The starting design was a nanobody against a protein from Archelosauria that contains a cytosolic fatty-acid binding domain.

Target sequence: MVDAFVGTWKLVDTNNFDEYMKALGVGFATRQVAGFTKPTTIIELDGDKVTVKTQSTFKNTEITFKLGEEFDETTADDRHVKSLVTLDGGKLIHVQKWEGKETSLVRELKDGKLVLTLTMGNVVSTRTYEKAT

Starting nanobody: QWQLVESGGGLVQAGGSLRLSCTASGFIYRIYLSAWYRQTAGNEREWVAFIFSNGVTIYAKSVKGRFTISRDNAKNTVYLQMNSLKPEDTAVYYCATIAQRGPRSGIEDYWGQGTPVTVSS

A model of the two together, with the target as the first chain:
Amino acid sequence: MVDAFVGTWKLVDTNNFDEYMKALGVGFATRQVAGFTKPTTIIELDGDKVTVKTQSTFKNTEITFKLGEEFDETTADDRHVKSLVTLDGGKLIHVQKWEGKETSLVRELKDGKLVLTLTMGNVVSTRTYEKAT
Amino acid sequence: QWQLVESGGGLVQAGGSLRLSCTASGFIYRIYLSAWYRQTAGNEREWVAFIFSNGVTIYAKSVKGRFTISRDNAKNTVYLQMNSLKPEDTAVYYCATIAQRGPRSGIEDYWGQGTPVTVSS
């Protein structure tokens, strides 16, 4: 149920994010800024449309999609990808594909926290968010 | 093209002050932030201060309270005011801009050539 993910979520923990960004080809200064930044993720639902916003002092992004329907996405690091988001086993699974490559962004709720798992090849990063008031 | 030139480096006594300038020229579509880094011989560049497009500033712990980053948009210039300088602040100082060259380009890091600062005891 996507409803469980709806809310405003603030970053409270991160692990291995620099290596994930390196695997994506993100430049040195940009990776440092992104690593210092504590973004807020806002997840909204309007009918069958899901909107995910990421807001920070560095950069804001927003995507709107329907589960199971592929869409075009320009990522925060300016990759032009084909994205598909599905809900499976209580996890919100976002796969991005471009130039024969693939990365996944998997969101799940653990102990009232939103855990984002980022995978690119053998590189895995986790970013943990808490619900804001 | 978008270019960054640092100035204001030099020799200064411990406890003294310097103001570094980073003047930009050329066209850029969007600036996300400007930064100062520094580098000592044999080491990687280390972060000193960021100023974001909305004016928010953050500082490395080693310089907080002594250094101030600021921006004058009319002059396309970013400053680093360095007060209460210590010998440990001796380095080559680099300005950087994280920016988009065009609406369809990616985010890129732009660097100046560096300006050396020496703090004597």
């Amino acid at each position: 149920m996507v409803d469980a993910f709806v809310g405003t979520w603030k970053l409270v923990d991160t692990n291995n994010f620099d290596e994930y960004m390196k695997a994506l080809g993100v430049g040195f200064a940009t990776r440092q800024v992104a690593g210092f930044t504590k973004p807020t993720t806002i997840i909204e639902l309007d009918g069958d449309k899901v909107t995910v916003k990421t807001q920070s002092t560095f950069k804001n992004t927003e995507i709107t999609f329907k589960l199971g329907e592929e869409f075009d996405e320009t990522t925060a690091d300016d990759r032009h990808v084909k994205s598909l988001v599905t809900l499976d086993g209580g996890k919100l699974i976002h796969v991005q594909k471009w130039e024969g490559k693939e990365t996944s962004l998997v969101r799940e709720l653990k102990d009232g926290k939103l855990v984002l798992t980022l995978t690119m090849g053998n590189v895995v990063s986790t970013r943990t968010y808490e619900k804001a008031t | 093209q978008w270019q960054l030139v640092e100035s204001g480096g030099g020799l200064v006594q411990a406890g003294g002050s310097l103001r570094l300038s980073c003047t930009a020229s050329g066209f850029i579509y969007r600036i996300y932030l400007s930064a100062w880094y520094r580098q000592t011989a044999g080491n990687e560049r280390e972060w000193v201060a960021f100023i974001f497009s909305n004016g928010v500033t953050i500082y490395a712990k080693s310089v907080k309270g002594r250094f101030t980053i600021s921006r004058d948009n009319a002059k396309n210039t970013v400053y680093l005011q360095m007060n209460s300088l210590k010998p440990e602040d001796t380095a080559v100082y680099y300005c950087a801009t994280i920016a988009q060259r065009g609406p369809r380009s990616g985010i890129e890091d732009y660097w100046g050539q560096g300006t050396p600062v020496t703090v004597s005891s």

All structures and outcomes here were computed predictions, not laboratory measurements. Residues are numbered sequentially along each chain, not by an antibody scheme.

The binder's L33, Y37, W47, F50, I98 and W111 covered a helical stretch of the target from F28 to F36, with binder D109 hydrogen-bonded near its start. The binder's Y32, F52, V56 and I107 met the target's T57–K59 loop. Each variant was built on and compared with the best design so far, called the template.

The first replacement was Y to K at position 32 in CDR1, where tyrosine lay against target F58 and K59 and hydrogen-bonded to the latter. Predicted affinity decreased. The lysine formed a salt bridge with target D78 but sat near K59, so repulsion and lost aromatic packing probably outweighed the gain.

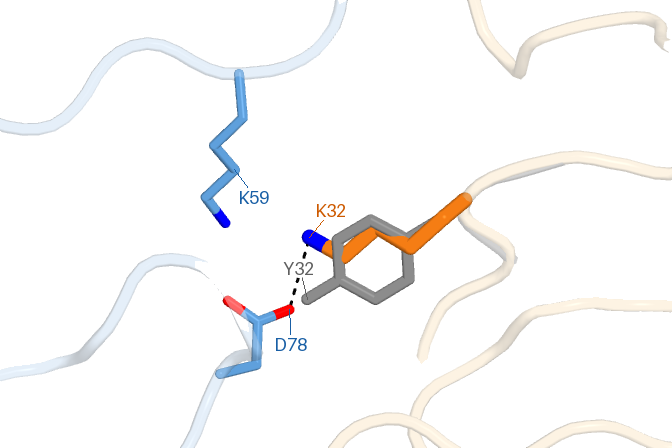
Y (gray) to K (orange) at position 32, with target K59 and D78 (blue) and the old binder overlaid on the new pose. Only one of the repeated predictions is pictured each time, with dashes for its possible hydrogen bonds; the description keeps to bonds found in a majority of the models.

In CDR2, F to L at position 52 replaced a ring that touched target V33, T57 and F58. This was predicted to weaken binding greatly. Leucine only grazed T57 and F58 and the binder shifted, suggesting that the ring helped hold it in place.

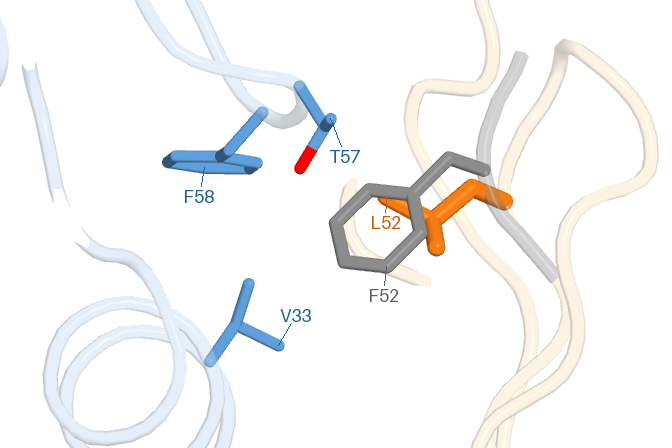
F to L at position 52, with target V33, T57 and F58.

I to V at position 107 shortened a CDR3 side chain resting on target K59. Predicted affinity was essentially unchanged, and the template was kept. Valine still reached K59, so the extra methyl group seemed dispensable.

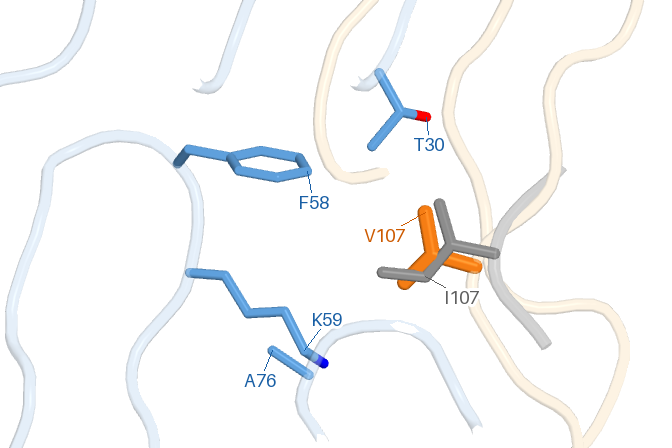
I to V at position 107, with target T30, F58, K59 and A76.

One variant combined F to N at position 50 in CDR2 with D to G at position 109 in CDR3. The phenylalanine had covered target V33 and F36, while the aspartate had hydrogen-bonded to the F28–T30 backbone and the T30 side chain. The pair was predicted to destabilize the complex. Binder N50 scarcely met target F36, G109 scarcely met A29, and the binder moved. Either loss could have been responsible.

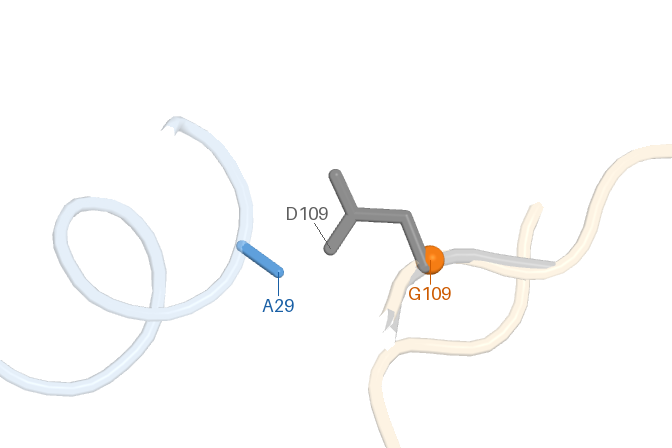
D to G at position 109, with target A29 and the old binder overlaid on the new pose.

In CDR1, Y to F at position 32 came with L to F at position 33. The tyrosine had contacted target F58 and K59, the leucine V33 and F58. Predicted affinity fell sharply. Binder F32 kept its packing without the hydrogen bond, while F33 spread onto target A29 and T30, and binder I98 and D109 lost some hold on the helix. Crowding, the missing hydroxyl or both may have been the cause.

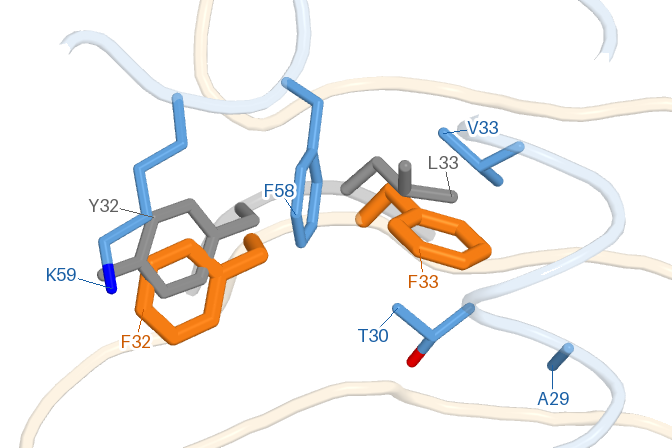
Y to F at position 32 and L to F at position 33, with target A29, T30, V33, F58 and K59.

D to T at position 109 replaced the aspartate bonded to target F28–T30. Predicted affinity held steady, and the template stayed. Threonine simply rested on A29, implying that those hydrogen bonds brought little net benefit, perhaps because burying a charge has a cost.

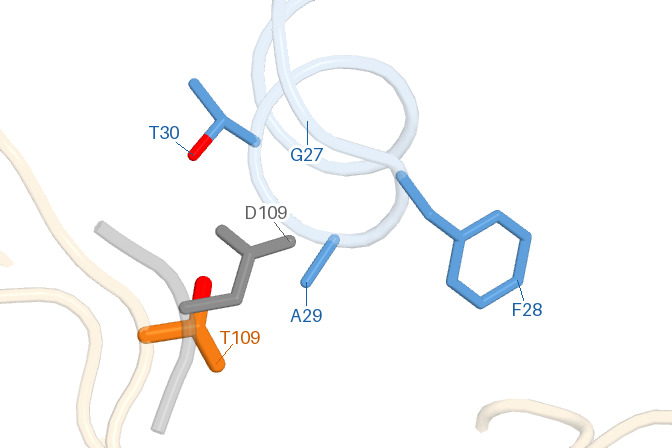
D to T at position 109, with target G27, F28, A29 and T30.

I to Y at position 98 altered a CDR3 residue nestled among target A29, T30, V33 and F58. It was predicted to impair binding severely. No reliable binding arrangement emerged, plausibly because tyrosine was too bulky for that space.

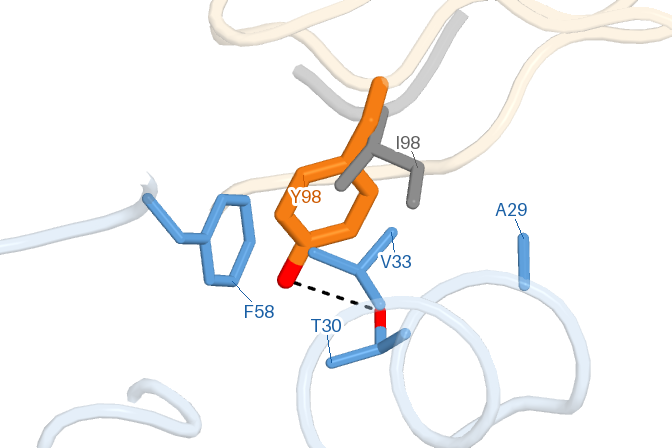
I to Y at position 98, with target A29, T30, V33 and F58.

I to R at position 107 put a charge where isoleucine had leaned on target K59. Predicted affinity decreased steeply. The binder could not be placed with confidence, so repulsion from K59 was only a possible explanation.

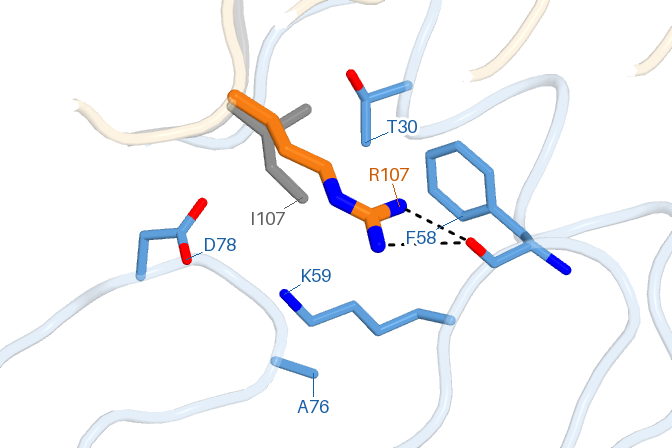
I to R at position 107, with target T30, F58, K59, A76 and D78.

I to M at position 107 exchanged the same neighbor of target K59 for an unbranched side chain. This was predicted to strengthen binding, and the variant became the template. Methionine reached target T30, F58, D77 and D78, while binder Y32 gained a hydrogen bond to D78. Its flexibility probably let it settle between the helix and loops.

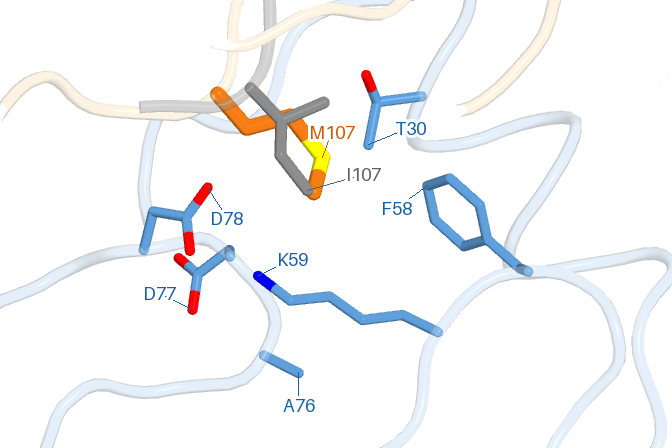
I to M at position 107, with target T30, F58, K59, A76, D77 and D78.

S to A at position 53 changed a CDR2 residue with no persistent target contact. Predicted affinity stayed level, and serine was retained. Alanine made no lasting contact either, which likely explained the indifference.

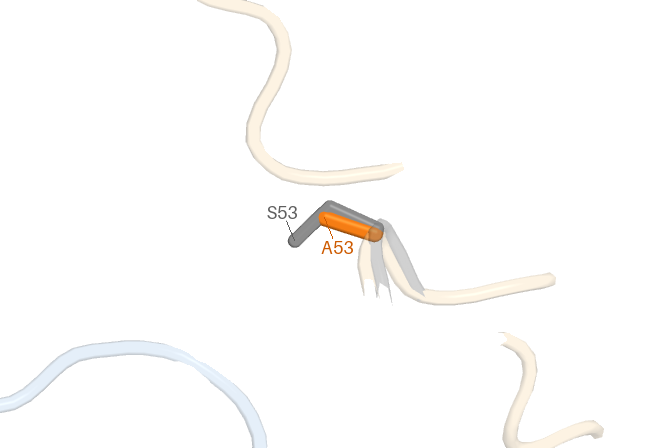
S to A at position 53, with no target residue near enough to show.

D to L at position 109 placed a hydrophobic group where aspartate had bonded to the start of the target helix. Predicted affinity fell a long way. Leucine touched target F28, while binder Y32 lost its contacts with K59 and D78. Since threonine had been tolerated, leucine's greasy bulk was a likelier cause than the lost charge.

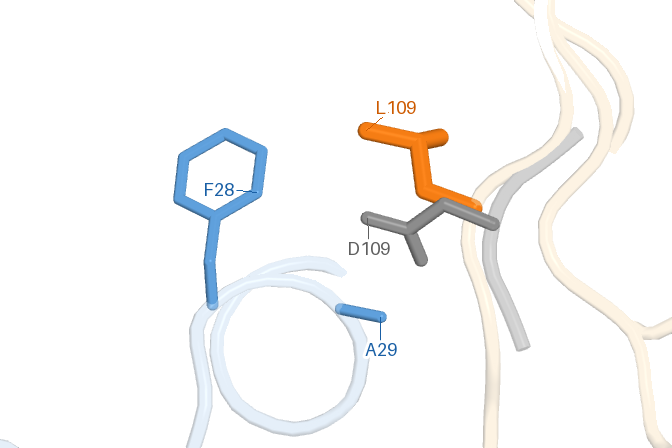
D to L at position 109, with target F28 and A29 and the old binder overlaid on the new pose.

L to V at position 33 was paired with D to P at position 109. The leucine had touched target V33 and F58, the aspartate G27–T30. The complex was predicted to be about as stable, and neither replacement was kept. The new valine still met target V33, proline brushed A29, and binder M107 gained a backbone hydrogen bond to D78. Compact residues apparently fitted, although gains may have masked losses.

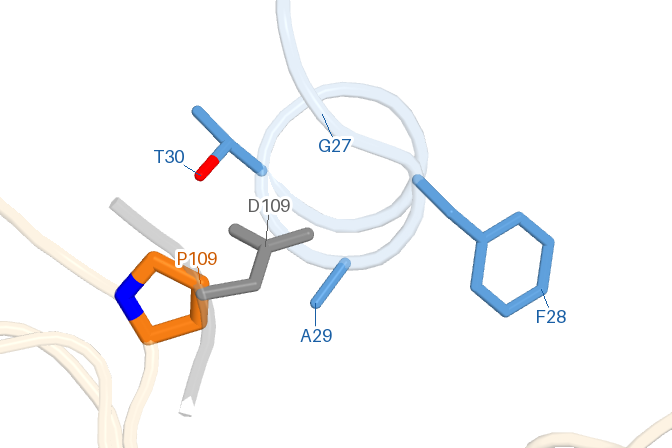
D to P at position 109, with target G27, F28, A29 and T30.

In CDR3, Q to K at position 100 accompanied G to R at position 106. The glutamine had rested on target D78, which the glycine only skimmed. Predicted affinity rose greatly, and both replacements joined M107 in the template. K100 formed a salt bridge with target D78. R106 formed one with D77, hydrogen-bonded to the L24 and D77 backbones, and lay against D78 and the like-charged R79. Binder R104 also engaged target H80. Complementing the acidic pair probably helped, though the two replacements' shares were not separated.

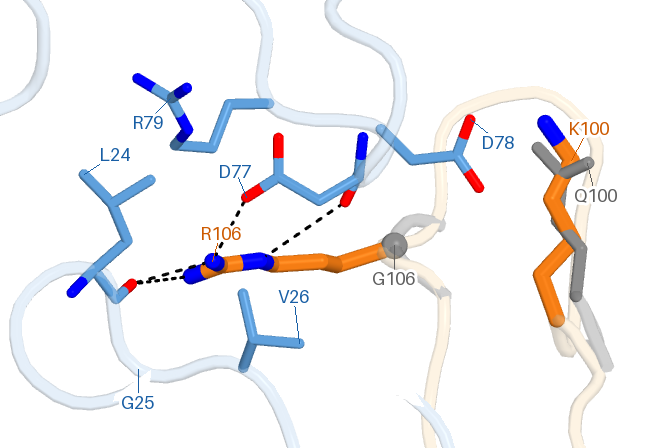
Q to K at position 100 and G to R at position 106, with target L24–V26 and D77–R79.

M to K at position 107 came with D to Y at position 109. The methionine had contacted target T30, F58, K59 and D78, the aspartate G27–T30. Together the replacements were predicted to destabilize the complex severely. No dependable pose was found. Charge near K59 and bulk against the helix were both plausible causes, given the earlier variants.

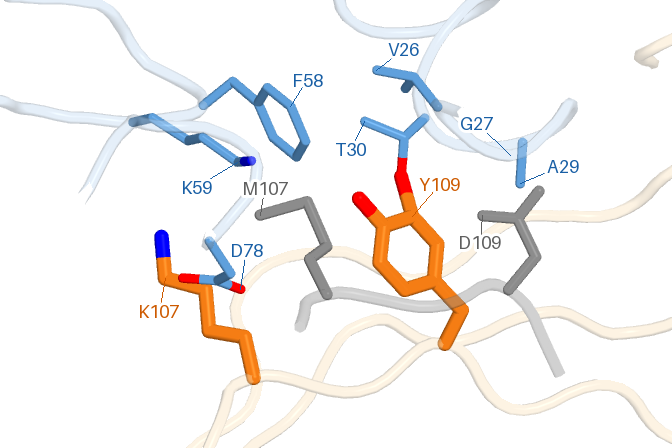
M to K at position 107 and D to Y at position 109, with target V26, G27, A29, T30, F58, K59 and D78.

R to Y at position 106 exchanged the arginine that contacted target L24 and D77–R79. Predicted affinity decreased. Tyrosine lay on target R79 and hydrogen-bonded to target W98 and E99, which apparently did not repay the lost salt bridge and backbone bonds.

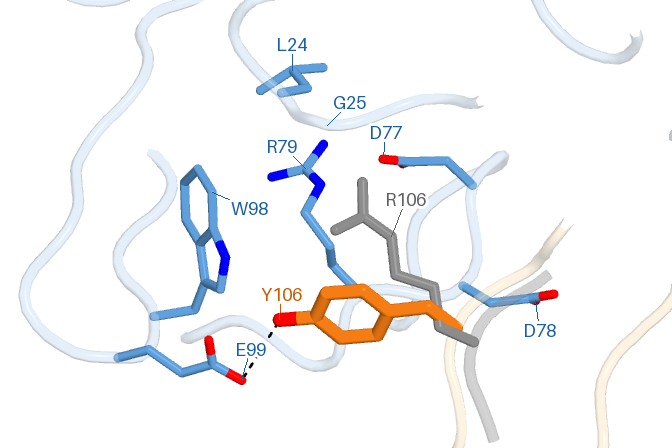
R to Y at position 106, with target L24, G25, D77–R79, W98 and E99.

S to R at position 105 changed a CDR3 residue at the fringe of target D78. No real change in binding was predicted, and the template stood. Arginine hardly reached D78 either, suggesting that added charge needed a close partner to matter.

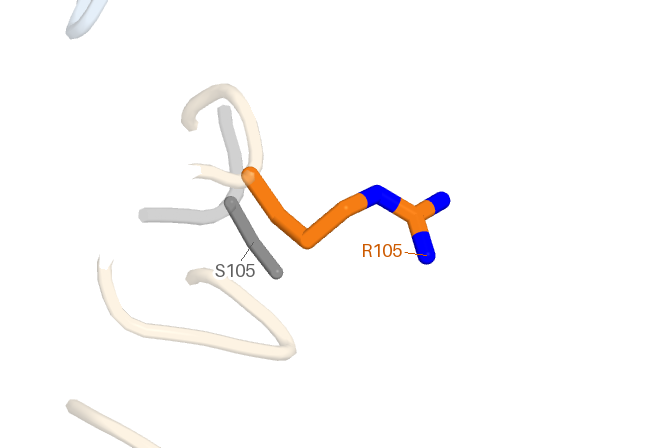
S to R at position 105, with no target residue near enough to show.

R to K at position 106 offered a different positive group in place of the one bonded to target L24 and D77. It was predicted to weaken binding drastically. Lysine made only glancing contact with D78, so arginine's reach and broad hydrogen-bonding head seemed to matter beyond its charge.

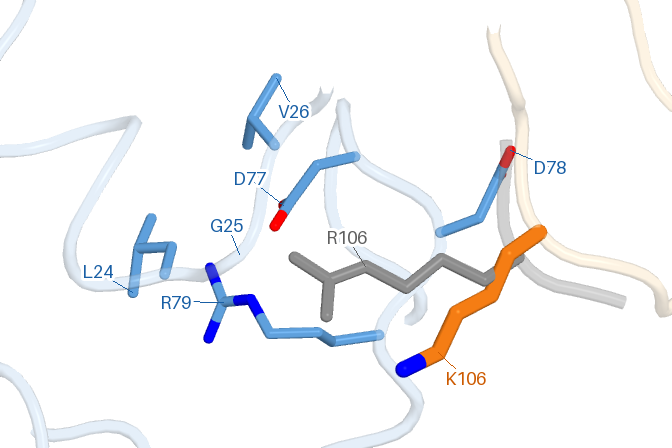
R to K at position 106, with target L24–V26 and D77–R79.

M to F at position 107 set a ring where methionine had met target T30, F58, K59 and D78. Predicted affinity fell steeply. Phenylalanine touched T30, F58 and A76–D78 but lost K59 and the backbone bond to D78, and binder I98 parted from target V33. The rigid ring probably disturbed the surrounding fit.

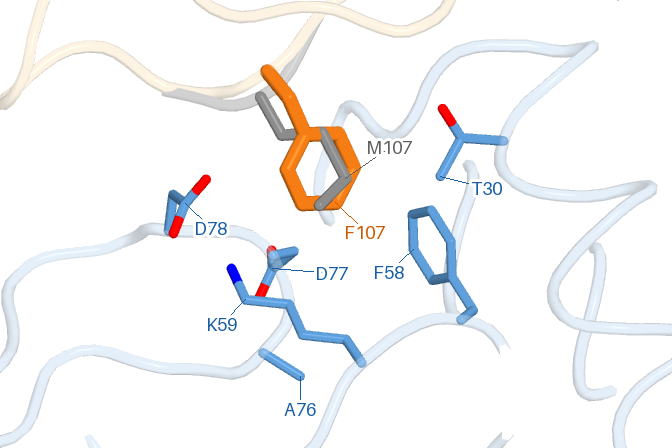
M to F at position 107, with target T30, F58, K59 and A76–D78.

The best design carried Q to K at position 100, G to R at position 106 and I to M at position 107. Its interface was modelled with confidence, and its predicted affinity was far above that of the start.

Final nanobody: QWQLVESGGGLVQAGGSLRLSCTASGFIYRIYLSAWYRQTAGNEREWVAFIFSNGVTIYAKSVKGRFTISRDNAKNTVYLQMNSLKPEDTAVYYCATIAKRGPRSRMEDYWGQGTPVTVSS

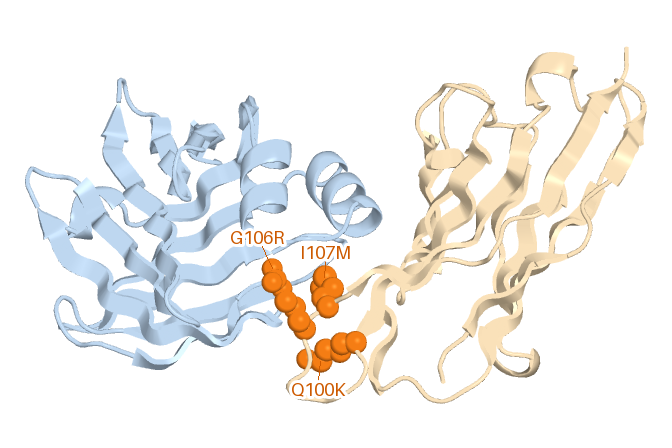
The final complex, with the target pale blue, the binder pale orange and the replaced side chains as orange spheres.

Overall, the predictions favored a hydrophobic binder face over the target's F28–F36 helix and F58, with an aromatic ring at position 52, a modest aliphatic residue at 98 and tyrosine at 32. Binder L33 and F50 were never varied alone, and Y37, W47, V56 and W111 made contacts but went untested. In CDR3, the predictions preferred flexible, uncharged methionine at 107 and specifically arginine at 106, facing target D77, accompanied by lysine at 100, facing D78. Position 109 accepted aspartate or a compact substitute such as threonine. They disfavored positive charge at 32 or 107 beside target K59, rings at 98 or 107, a smaller side chain at 52 and hydrophobic bulk at 109.